User: The target is a MafI family immunity protein from Bacillota: MNMDIILDIAKRIKLPTKDIELIGEYLEYREWGIAFEVLCSAIEYDKIQISLVDYSEIKQIGEYMEMDKELWEVFKI

The starting nanobody is: EVQLVESGGGLVQAGESLRLSCAASGSIEGIAVWGWYRQPPGKQREGVAAISPSGYTAYAESVKGRFAISKANAKNTVYLQMNSLRPEDTAVYYCKVYSRTGDYWGQGTQVTVSS

This is the structural model for those sequences.
């Protein structure tokens, strides 16, 4: 799985520029767990409503990396 | 008003250990990452370690295996355990928080490692 998808999702759902930049920085360092958590935290904190497609992609990433499912199960769909 | 206060710096000999602490004086909402940075003499500030709210960590290559970042959520405090210190680790160490309400920096704590 290409982890650049994390940044693509962040841009597609229009996270604040600060969060997009932080995600990009950690992806460059191959710190994919931190980058993914920034994505999920930003969505939850701003209560961004996301599509079923975006949710499915985020879930697939989280499961691939064996991360805590509570990171994305709280999203508003 | 939120302040980050670093402590635990000092003068040590190469091979010794130090533990830095960074405590927040107030509430910070929406913390995305806690980080430690350092500024060696005459050089630009550089990243050292980071930790996410869920506990995922990142380290600069020069410190991997020697430094460990951790946090105590109930105390709004992050730590940097620095083992096997080298003269090259000499720097002012800063705590930083990335959050929804802004980025906050500590005042810095001096770490000096003599050979």
């Amino acid at each position: 799985m290409n982890m650049d998808i994390i940044l693509d999702i962040a841009k597609r759902i229009k996270l604040p520029t600060k969060d997009i930049e932080l995600i990009g920085e950690y992806l460059e360092y191959r710190e994919w767990g931190i980058a993914f958590e920034v994505l999920c935290s930003a969505i939850e904190y701003d209560k961004i409503q996301i599509s079923l497609v975006d949710y499915s992609e985020i879930k697939q990433i989280g499961e691939y990396m064996e991360m805590d499912k509570e990171l994305w199960e709280v999203f508003k769909i | 008003e939120v302040q980050l206060v670093e402590s635990g710096g000092g003068l040590v000999q190469a091979g010794e250990s130090l533990r830095l602490s960074c405590a927040a004086s107030g509430s910070i909402e929406g913390i995305a990452v806690w980080g430690w940075y350092r500024q060696p003499p005459g050089k630009q500030r550089e990243g050292v370690a980071a930790i996410s709210p869920s506990g995922y960590t990142a380290y600069a290559e020069s410190v991997k295996g020697r430094f460990a970042i951790s946090k105590a959520n109930a105390k709004n405090t992050v730590y940097l355990q620095m083992n096997s210190l080298r003269p090259e680790d000499t720097a002012v160490y800063y705590c930083k928080v990335y959050s929804r309400t802004g980025d906050y920096w500590g005042q810095g704590t001096q770490v000096t490692v003599s050979s």

Where does it sit?

Model: All structures and outcomes here are computed predictions, untested by experiment. Numbering runs sequentially along each chain, without an antibody scheme.

The nanobody covers a mostly helical, acidic surface. Its V33 in CDR1 and A50 in CDR2 rest against target Y26, while its S52 and S54 hydrogen-bond to target E37. In CDR3, binder Y98 meets target L22, and binder R100 forms salt bridges with target D19 and D46.

User: What's the effect of the binder mutations A50->L + S52->N on binding?

Model: Negative, as predicted, so the starting design stays. Binder A50 lies against target Y26 and binder S52 hydrogen-bonds to target E37, but the variant cannot be placed reliably. Larger side chains may crowd this area, though neither mutation is tested alone.

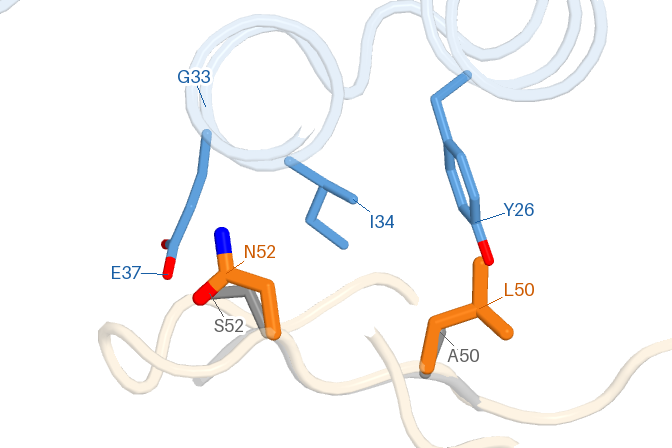
A50->L + S52->N overlaid on the earlier pose near target Y26, I34 and E37, with old side chains gray, new ones orange and target residues blue. In every panel, a dashed line is a polar contact in that particular model; the discussion ignores those that don't recur across predictions.

User: Does A58->W + Y98->H make the binder stick better?

Model: Yes, predicted binding improves, making this the best design so far. Where alanine reaches only target E31, binder W58 also lies against target Y26 and Y29, an aromatic patch suited to a broad ring. Binder H98 keeps the contact with target L22, adds target K18 and hydrogen-bonds to target D19. Elsewhere, binder V33 meets target L22, and framework Y37 hydrogen-bonds to target E25. Either mutation could drive the gain.

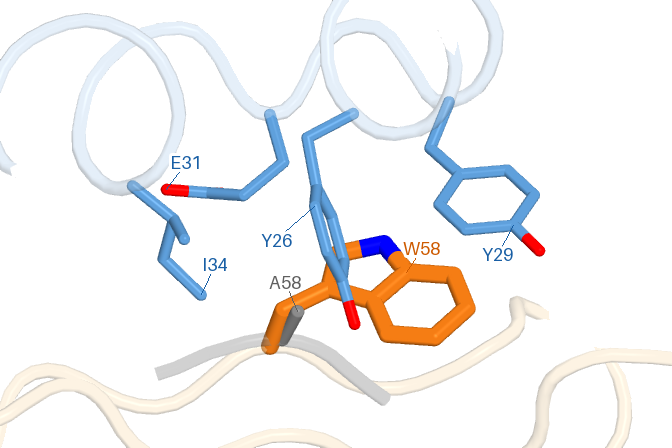
A58->W beside target Y26, Y29, E31 and I34.

User: Quick question: does S52->T + D103->Y improve binding?

Model: No, it is predicted to bind worse, and both are dropped. Binder T52 keeps the hydrogen bond to target E37 and adds packing there and on target I34. Binder Y103 leans on target K18 and bonds to its backbone, where aspartate only grazes that residue. Contacts increase, so they don't explain the decline.

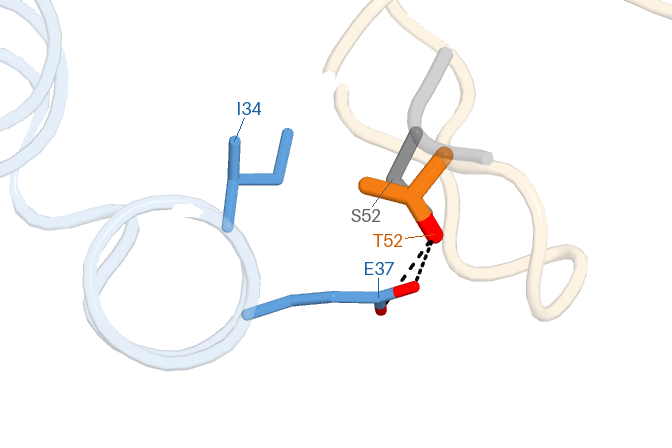
S52->T beside target I34 and E37.

User: Any binding penalty from P53->G?

Model: None; it's a predicted bonus, and G53 joins the best design so far. Both proline and glycine only brush target E37, so direct contacts offer no explanation. Glycine may let CDR2 settle more comfortably between its two hydrogen-bonding serines.

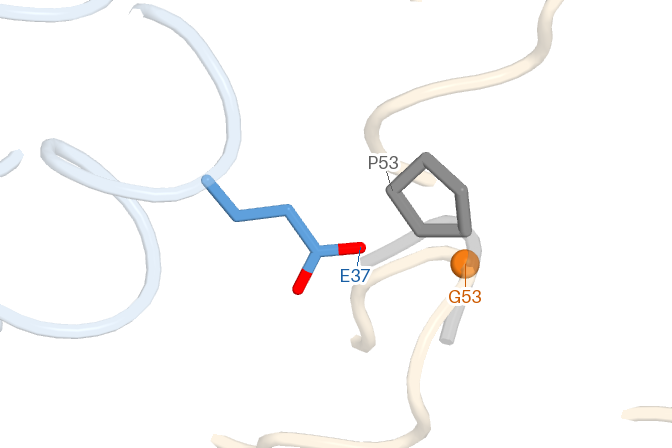
P53->G beside target E37.

User: With S52->I + Y56->F, is binding tightened or loosened?

Model: Seemingly neither in the prediction, so the pair is not kept. Binder I52 trades the hydrogen bond to target E37 for packing against target I34 and E37, and binder S54 loses its backbone bond to that glutamate. Binder F56 keeps target M67 and adds target G33 and I34, while binder E29 gains a hydrogen bond to target Y45. The gains and losses may cancel.

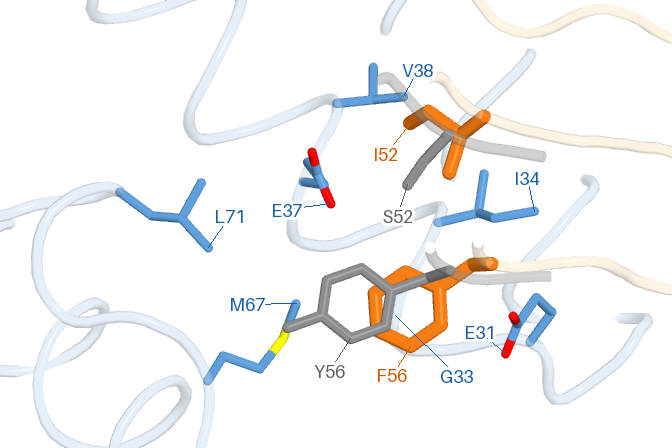
S52->I + Y56->F among target G33, I34, E37 and M67.

User: What does S99->N do to binding?

Model: Neutral, by prediction, and S99 stays. Neither residue at this CDR3 position holds a steady target contact in this round. A salt bridge appears between binder K96 and target E25, without evident benefit.

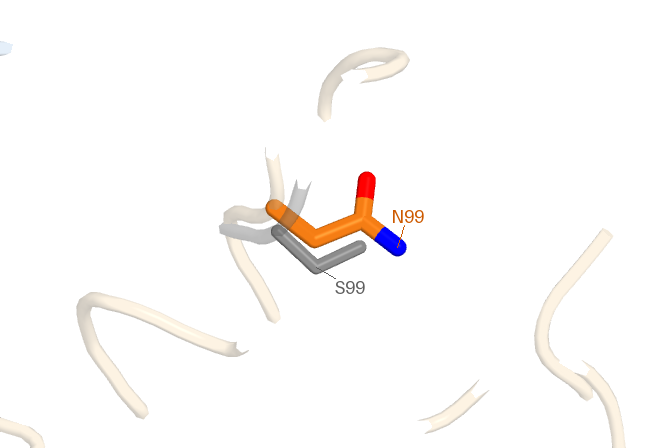
S99->N, with no target residue close enough to draw.

User: Does S54->P + H98->Y help the binder stick?

Model: No, predicted binding is far worse, and the pair is discarded. The variant has no dependable pose. Proline lacks the hydroxyl and backbone NH that binder S54 can offer target E37, and tyrosine replaces the histidine bonded to target D19. Disturbing both polar anchors could explain the result, but their shares are unknown.

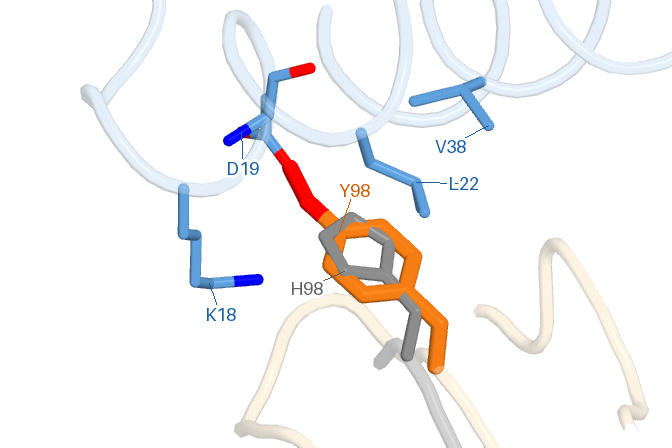
H98->Y beside target K18, D19, L22 and V38.

User: Briefly, does S54->T bind better?

Model: No, modelled binding is worse, so S54 remains. Binder T54 preserves both the backbone and side-chain hydrogen bonds to target E37 and adds packing against it. The extra methyl might strain the local fit, but the contacts show no clear cause.

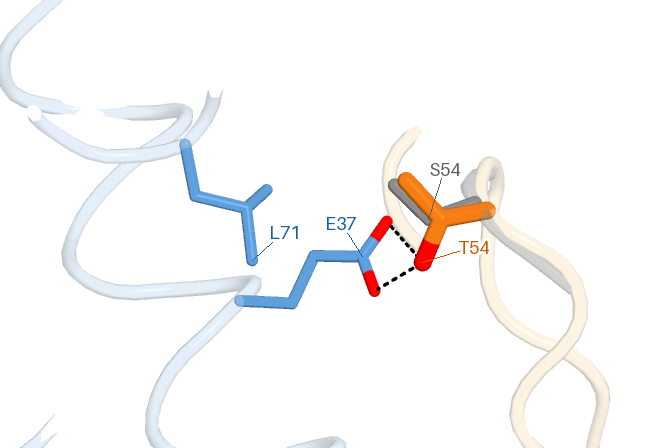
S54->T beside target E37 and L71.

User: Does A50->G carry a binding penalty?

Model: No, a computed bonus, and G50 enters the best design so far. Alanine presses against target Y26, whereas glycine only skims target Y26 and I34. Binder Y56 now reaches target I34, suggesting that removing the methyl lets neighboring parts of CDR2 seat better.

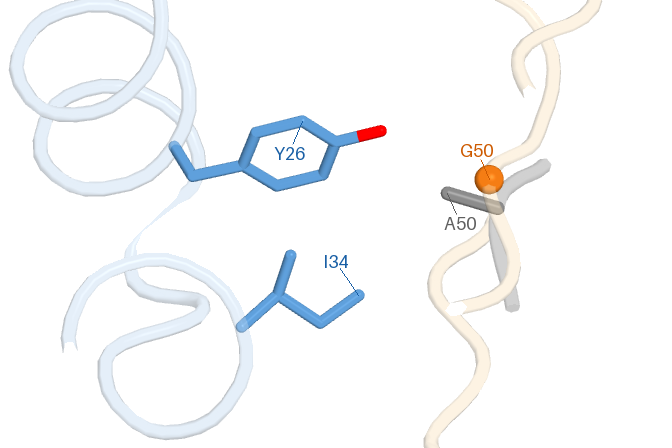
A50->G beside target Y26 and I34.

User: Does W58->Y tighten or loosen binding?

Model: It loosens it greatly, going by the prediction, so W58 stays. Tyrosine touches the same target residues, Y26, Y29 and E31, although binder V33 loses contact with target I34. Tryptophan's larger ring system probably covers this patch more fully. Having the same neighbors need not mean fitting equally well.

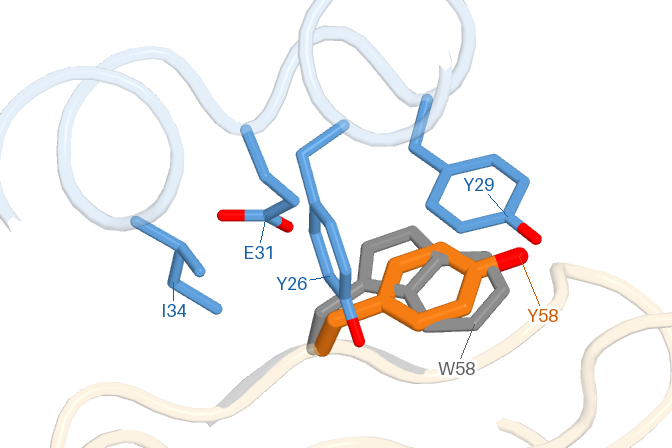
W58->Y beside target Y26, Y29, E31 and I34.

User: What's the effect of H98->Y + D103->A?

Model: Negative for predicted binding, and neither is kept. Binder Y98 retains target L22 and hydrogen-bonds to target E25, but gives up histidine's contacts with target K18 and D19. Binder A103 scarcely reaches target K18, which aspartate rests against. Binder V33 also loses target I34, and binder G53 loses a backbone bond to target E37. A poorer fit around target K18 and D19 is plausible, with either mutation contributing.

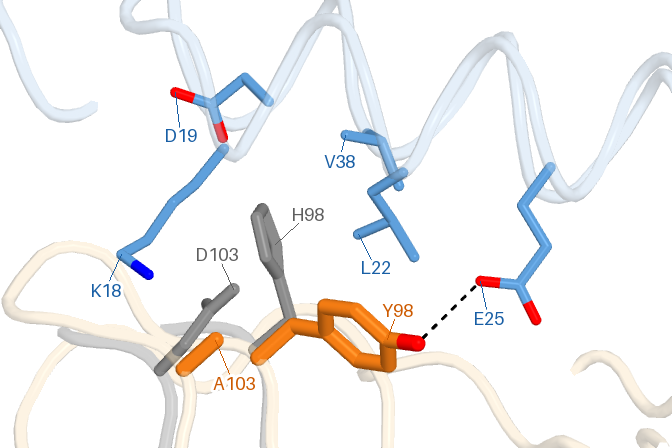
H98->Y + D103->A near target K18, D19, L22 and E25.

User: Does I31->T + Y56->S make the binder stick better?

Model: Yes, it is expected to improve binding, and this becomes the best design so far. In CDR1, binder T31 settles against target Y45, where isoleucine has no steady partner. Binder S56 keeps target I34 but lets go of target M67. Binder V33 loses target I34 and binder G53 its backbone bond to target E37, so those contacts seem dispensable. The round cannot separate the two mutations.

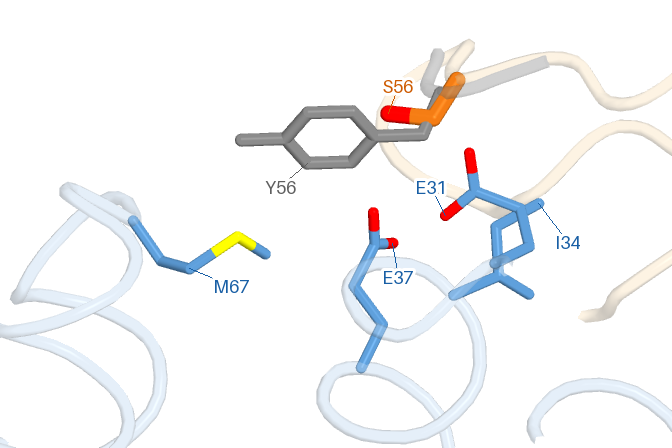
Y56->S near target E31, I34, E37 and M67.

User: Quick question: does R100->I improve binding?

Model: No, it is predicted to bind far worse, so R100 stays. Although close to the like-charged target K18, this arginine forms salt bridges with target D19 and D46 and lies against target A42 and Y45. With isoleucine, no reliable placement emerges. A short, nonpolar side chain presumably cannot replace the reach and charge that suit those acids.

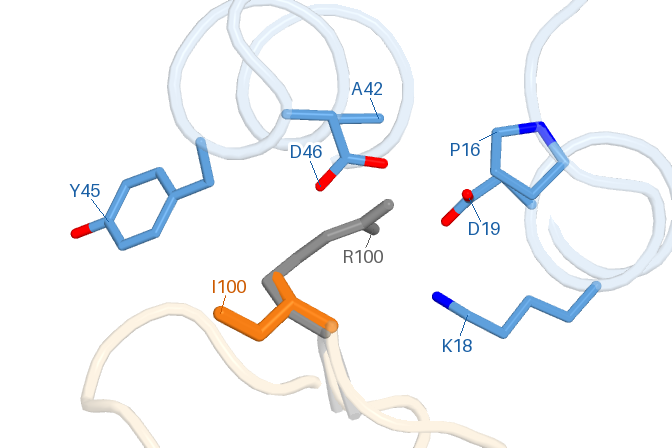
R100->I overlaid on the earlier pose near target K18, D19, A42, Y45 and D46.

User: Any penalty from S52->T alone?

Model: Yes, a large predicted penalty, and S52 is retained. Threonine keeps serine's contact with target I34 and hydrogen bond to target E37, adding packing on the latter. Across the interface, however, binder R100 loses its salt bridge to target D19 and its contact with target A42, and moves away from target K18. A small CDR2 change may shift the binder enough to disturb CDR3.

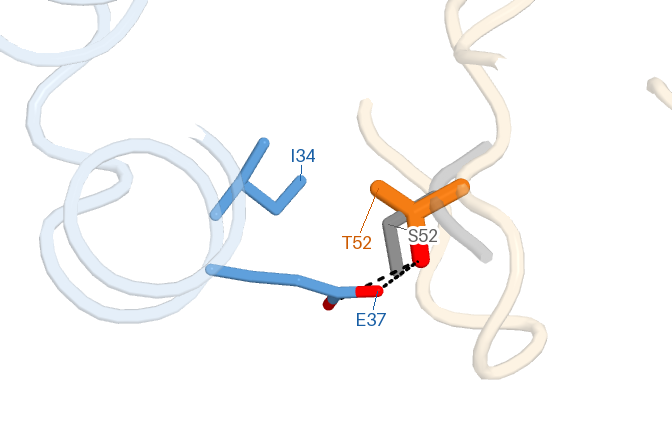
S52->T next to target I34 and E37.

User: With S52->R + S99->M, is binding tightened or loosened?

Model: Sharply loosened, by the look of the prediction, so both serines stay. Binder S52 hydrogen-bonds to target E37, and the backbone of binder S99 now bonds to target K18, but the variant's pose is uncertain. Arginine may be too long here despite its complementary charge, though methionine could also be responsible.

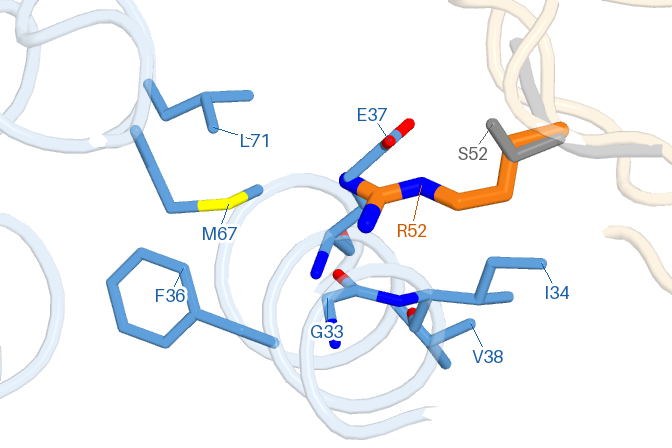
S52->R overlaid on the earlier pose near target I34, F36, E37 and M67.

User: How does W58->I + K96->L affect binding?

Model: Negatively, by a wide predicted margin, and neither is adopted. The variant finds no trustworthy pose. Binder W58 covers target Y26, Y29 and E31, whereas binder K96 only grazes target L22 and E25. Losing the broad ring would fit the W58->Y result, but an effect of K96->L cannot be excluded.

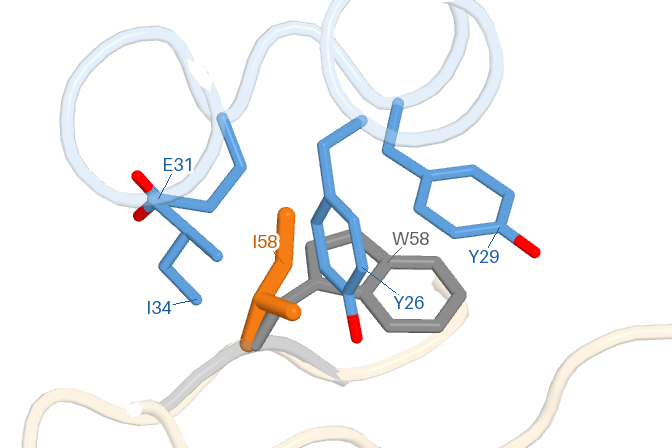
W58->I overlaid on the earlier pose near target Y26, Y29, E31 and I34.

User: Which design is best overall, and what does this target want?

Model: The best carries I31->T + A50->G + P53->G + Y56->S + A58->W + Y98->H. It is predicted to bind far better than the start, with a confidently modelled interface.

Its sequence is: EVQLVESGGGLVQAGESLRLSCAASGSIEGTAVWGWYRQPPGKQREGVAGISGSGSTWYAESVKGRFAISKANAKNTVYLQMNSLRPEDTAVYYCKVHSRTGDYWGQGTQVTVSS

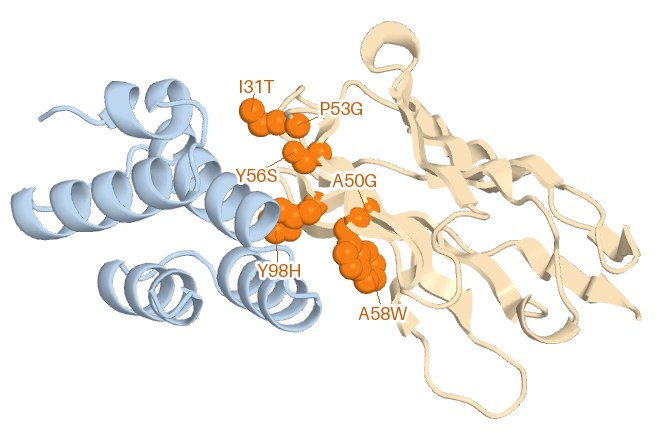
The whole final complex, with the target pale blue, the binder pale orange and side chains that differ from the start as orange spheres.

The predictions favor tryptophan at binder position 58, spread over target Y26, Y29 and E31, and arginine at binder position 100, bridging target D19 and D46. They also favor serines at binder positions 52 and 54, hydrogen-bonding to target E37. Single mutations support each of these choices, as they do glycine at binder positions 50 and 53, which probably gives CDR2 room to settle.

Binder H98, against target K18, D19 and L22, is favored too, as are binder T31 and S56, but that evidence comes only from paired mutations. Binder V33 on target L22, binder Y37 bonded to target E25 and the backbone of binder S99 bonded to target K18 complete the interface.

In the binder, the predictions argue against shrinking W58, making R100 nonpolar, or putting threonine at 52 or 54. Isoleucine at 52 is tolerated alongside Y56->F, so size alone doesn't govern that position. Extra contacts are no guarantee of better predicted binding: the favored design combines broad aromatic packing and well-placed partners for the target's acids with small residues elsewhere in CDR2.